The target is a DUF3368 domain-containing protein from the Terrabacteria group.

Target sequence: MNSVVITDSTCLIGLERIGHLDLLPALFQEIIIPQVVQAEFGIYLPWLQVEKPSDLGMVGAIKILVDEGEAEAIALAYERGFQIILDDRQARSVAKNLGISMIGTVGVLVKAKQAGLISCLKLLLDELQVNGFYLTEALKVEALKLVGEG

Starting minibinder sequence: DERREEFFRKLRAIQRLANEMIAAARREARERGLERYFDEEAWFRFFRRPFRLLYDLLLGEADEEETRALVAREAAQAERDFFAYLEERRRQ

All structures and binding effects here are computed, and it would take experiments to confirm them.

## Q15M

What does Q15M, on the binder's first helix, do to the starting design? It is predicted to be deleterious, so the starting design remains the parent, the best design so far. Both side chains rest against target A61, and a salt bridge appears between binder D56 and target R89. These contacts don't explain the decline.

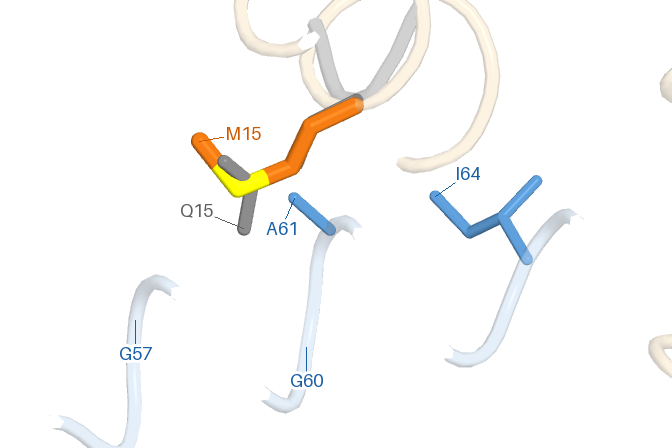
Q15M, with the old side chain in gray, the new one in orange, and target G57, G60, A61 and I64 in blue. Dashes in these pictures mark polar contacts in a single prediction; the text follows the consensus of the predictions, so the two can differ.

## L11Y with R48Q

How does L11Y on the first helix fare alongside R48Q on the second? The predicted effect is strongly negative. In the parent, L11 grazes target A61, I62 and L65, while R48 hydrogen-bonds to the target backbone at K63 and V66. The variant has no reliable modelled placement. Crowding by tyrosine or glutamine's shorter reach could be responsible.

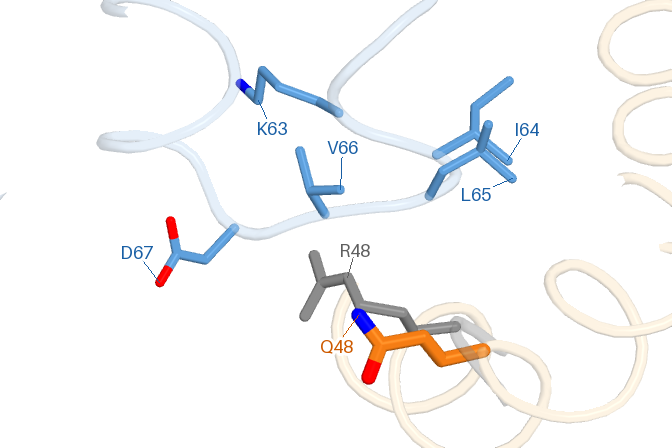
R48Q beside target K63, I64, L65, V66 and D67.

## R48W

Can an aromatic ring stand in for arginine in R48W? The variant is far inferior by the score. Arginine lies against target L65 and V66 while making its backbone hydrogen bonds, but tryptophan finds no lasting contact and the binder shifts. A rigid ring probably cannot match a flexible side chain tipped with several hydrogen-bond donors.

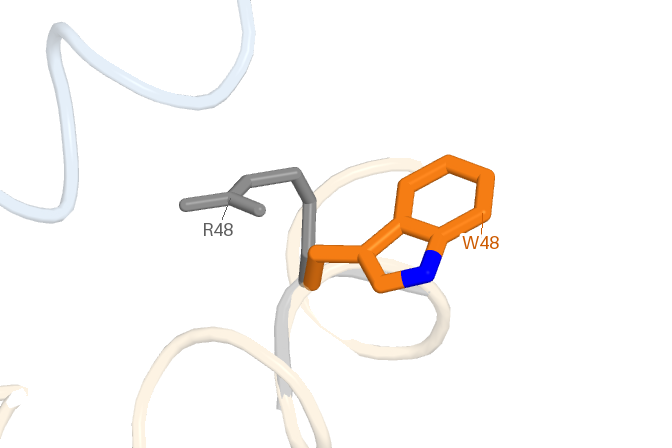
R48W, with the old binder overlaid on the new pose.

## R52T

What happens one turn along the second helix, with R52T? It is predicted to be neutral, and the parent stays. Binder R52 hydrogen-bonds to the backbone of target L65, leans on L65 and Q90, and forms a salt bridge with D88. Threonine keeps only the Q90 contact but adds a hydrogen bond there, which may offset the losses.

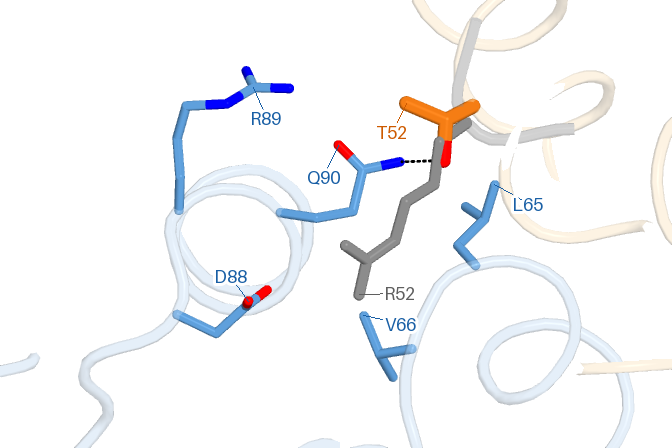
R52T with target L65, V66, D88, R89 and Q90.

## Q15R with R52K

What if Q15R is paired with R52K? The pair is predicted to be deleterious. Binder R15 still meets target A61. Lysine stays against target L65 and Q90 but loses the backbone hydrogen bond and the D88 salt bridge, while binder D56 gains a bridge to target R89. Either substitution could account for the drop.

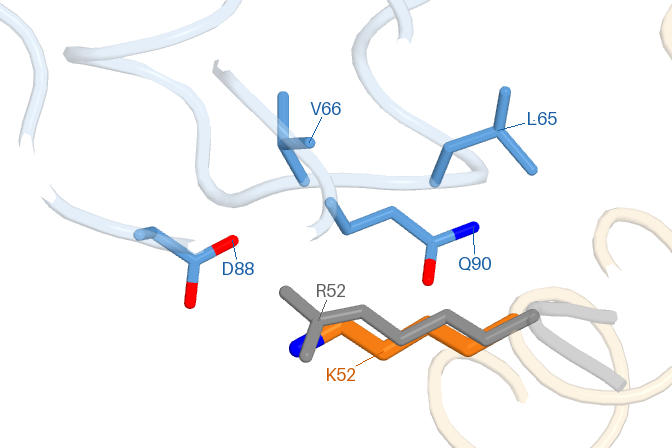
R52K near target L65, V66, D88 and Q90.

## R52E

How does the charge reversal R52E play out? The predicted effect is negative. Glutamate gives up arginine's contacts and only brushes target I64. The binder shifts, separating its F8 from target M58 and its A18 from target I64 as other contacts form. Repulsion from target D88 is a plausible cause.

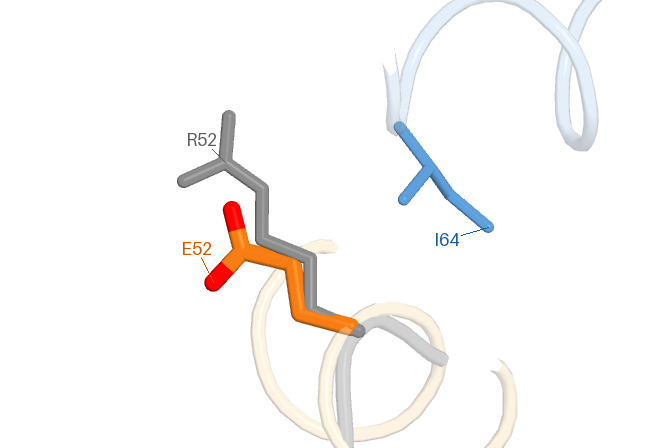
R52E and target I64, with the old binder overlaid on the new pose.

## F7K

What does F7K do near the start of the first helix? It is predicted to be strongly deleterious. The parent's phenylalanine sits against target V94, N97 and L98, whereas the variant cannot be placed with confidence. This largely nonpolar patch probably offers little to repay the cost of pulling a charged lysine out of water.

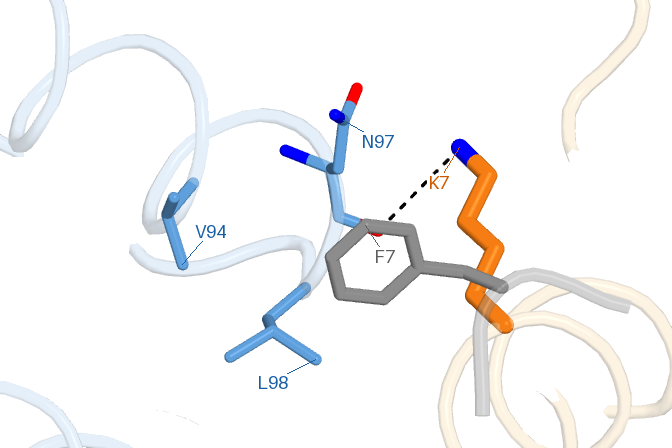
F7K beside target V94, N97 and L98.

## R52L

Does the nonpolar substitution R52L suit the second helix? The variant is inferior by the score. Leucine touches target L65 and Q90, but its side chain cannot hydrogen-bond, and binder Y55 loses its packing against target Q90 and V94. A hydrogen bond may be what matters at position 52: arginine and threonine make one, while lysine, glutamate and leucine do not in these models.

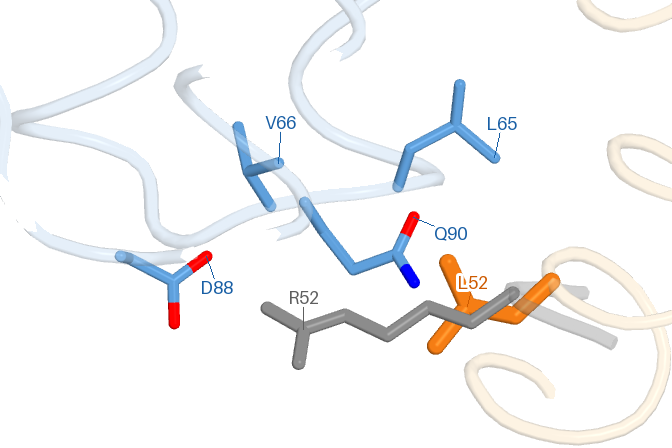
R52L with target L65, V66, D88 and Q90.

## E41N with Y55M

What comes of making E41N and Y55M together on the second helix? The predicted effect is positive, and this variant becomes the parent. Binder E41 forms a salt bridge with target K63 but also sits near the like-charged target E68. Uncharged asparagine only skims K63.

Binder Y55 contacts target L65, Q90 and V94 and hydrogen-bonds to S93 and N97, of which methionine keeps just L65. Elsewhere, binder L11 settles onto target L65 and binder Q15 onto target I64, while binder R52 loses its salt bridge. Less repulsion or closer nonpolar packing could explain the gain, but neither substitution is tested alone.

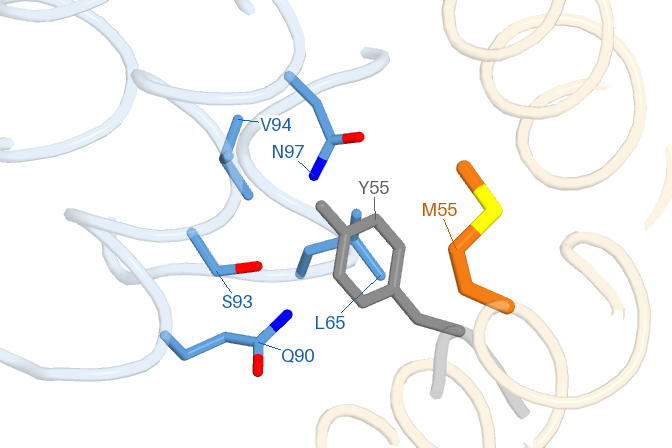
Y55M among target L65, Q90, S93, V94 and N97.

## A18I

How does the first helix respond to the larger side chain of A18I? The variant is far inferior by the score. The parent's alanine already touches target I64, and with isoleucine no dependable pose emerges. A branched side chain probably needs more room than this spot offers.

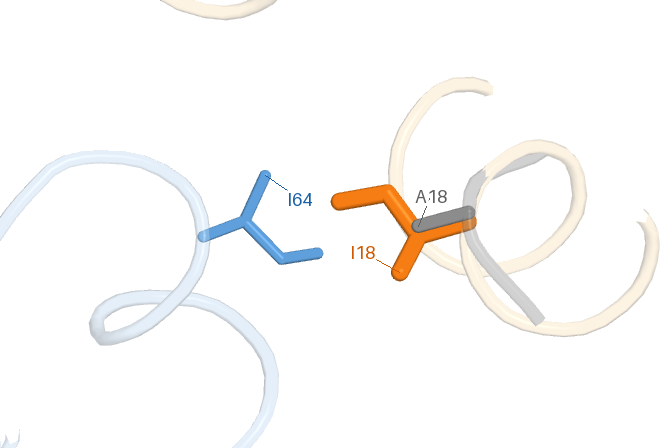
A18I and target I64, with the variant overlaid on the parent's pose.

## I14A

And the smaller side chain of I14A, one turn earlier? It is predicted to be beneficial and is carried forward. In the parent, I14 rests on target L65, whereas alanine makes only glancing contact with target I64. Less bulk may help the helix sit comfortably, though the contacts alone don't explain the improvement.

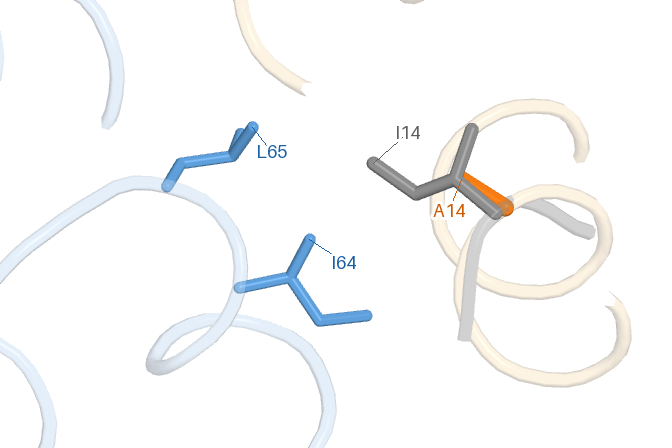
I14A next to target I64 and L65.

## R12A with Q15Y

What do R12A and Q15Y do together on the first helix? They are predicted to be neutral, and neither is kept. Binder position 12 has no persistent target contact either way. Binder Q15 hydrogen-bonds to the backbone of target G57 and touches A61 and I64, while tyrosine lies over G60 and A61. Binder L11 also swaps target I62 for I64, and binder N41 gains a hydrogen bond to target K63, so gains and losses may cancel.

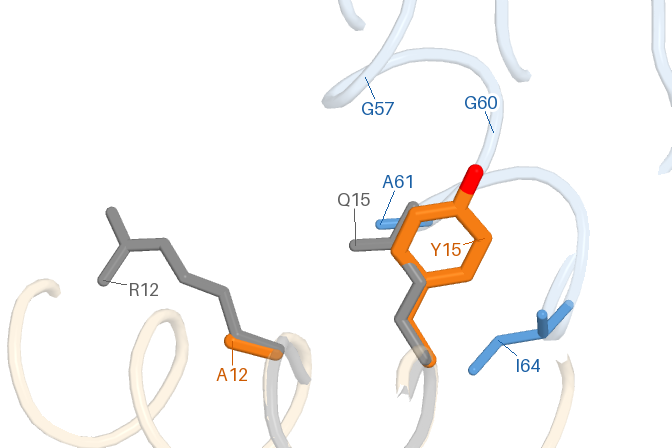
Q15Y and R12A, with target G57, G60, A61 and I64.

## F8L

What follows when F8L exchanges a ring for a branched chain on the first helix? The variant is superior by the score and becomes the parent. Phenylalanine contacts target M58, Y78 and L98, and leucine retains M58 and L98. The smaller nonpolar group may fit better between them, although no new contact accounts for the gain.

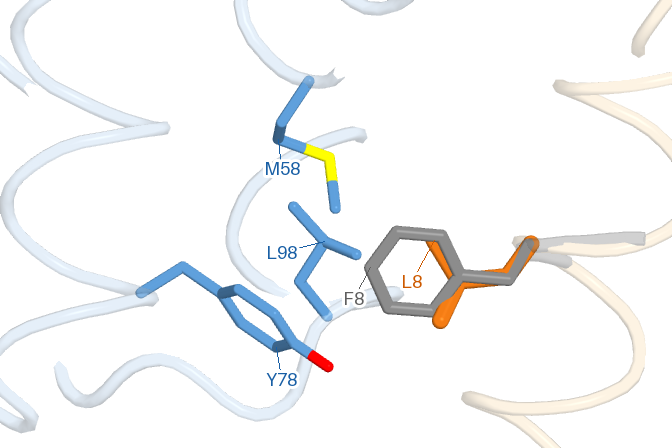
F8L with target M58, Y78 and L98.

## F7H

Can a different ring serve next door, in F7H? The predicted effect is strongly negative. Histidine keeps the contact with target N97 but loses V94 and L98. Together with the lysine result, this suggests that the patch needs a hydrophobic partner, and that a polar ring is not enough.

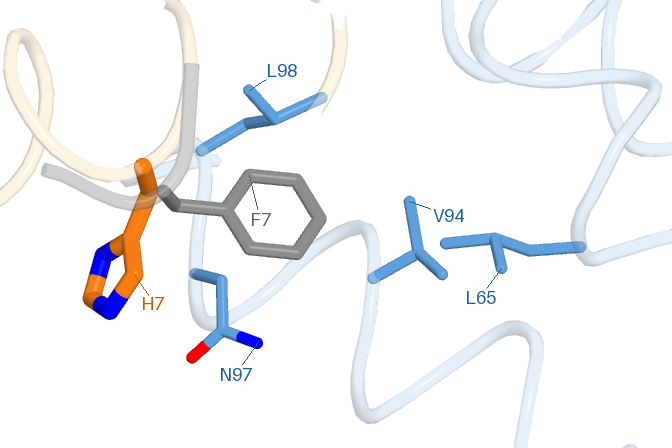
F7H near target L65, V94, N97 and L98.

## L11R

How does L11R fare on the same helix? It is predicted to be strongly deleterious. The parent's leucine nestles against target A61, I62 and L65, and the arginine variant has no trustworthy pose. A long, charged side chain probably fits this nonpolar site poorly. The earlier tyrosine variant is also consistent with limited room, though it includes R48Q.

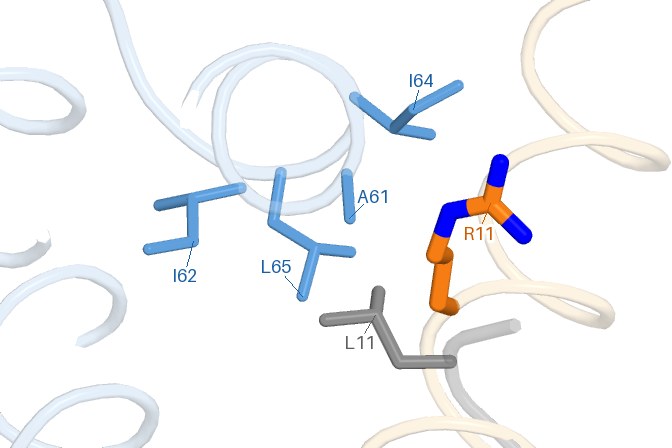
L11R beside target A61, I62, I64 and L65.

## Q15Y

What does Q15Y do on its own? It is predicted to be neutral, leaving the parent in place. Tyrosine keeps glutamine's contact with target A61 and trades I64 for G60. Target I64 meanwhile gains contact with binder L11 and loses it with binder A18, apparently an even exchange.

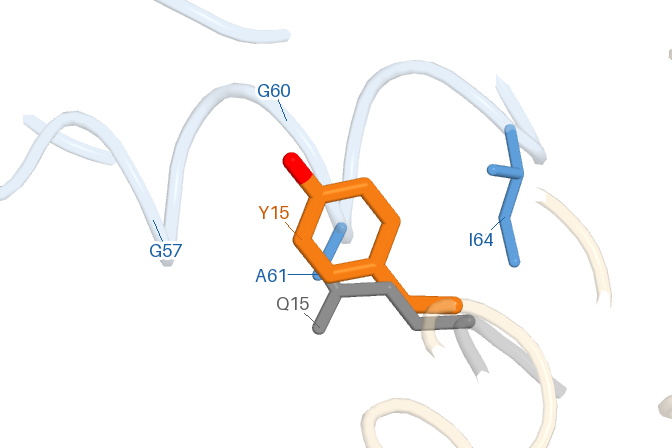
Q15Y with target G57, G60, A61 and I64.

## What the target wants

The best design carries F8L, I14A, E41N and Y55M. It is far superior to the start by the score, and its interface is predicted with confidence.

Final sequence: DERREEFLRKLRAAQRLANEMIAAARREARERGLERYFDENAWFRFFRRPFRLLMDLLLGEADEEETRALVAREAAQAERDFFAYLEERRRQ

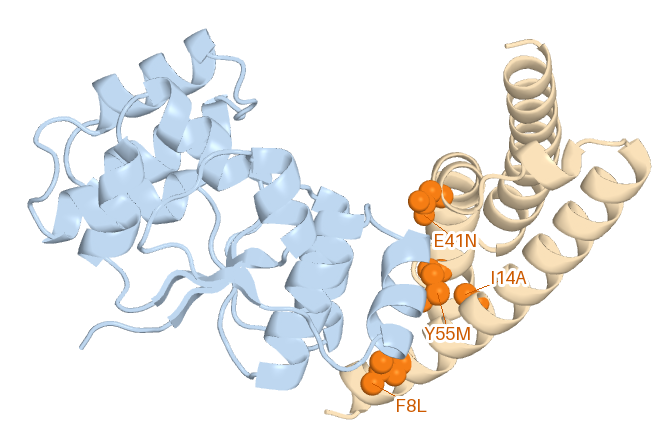
The final complex, with the target in pale blue, the binder in pale orange and the substituted side chains as orange spheres.

The predictions favor a binder that covers two largely nonpolar parts of the target. Around target A61, I62, I64 and L65, the binder supplies L11, A18, F44, F51 and M55, although F44 and F51 are never varied. Across target M58, V94 and L98, it does best with phenylalanine at 7 and leucine at 8. Extra bulk is not always rewarded: alanine beats isoleucine at binder positions 14 and 18, while position 15 accepts glutamine or tyrosine more readily than methionine.

The favored polar contacts are hydrogen bonds, from binder R48 to the target backbone at K63 and V66, and from binder position 52, where arginine reaches the target's L65 backbone or threonine its Q90. The salt bridges to target K63 and D88 appear dispensable. On the binder, the predictions argue against polar or charged residues at 7, arginine at 11, added bulk at 18, replacing R48, and glutamate or leucine at 52.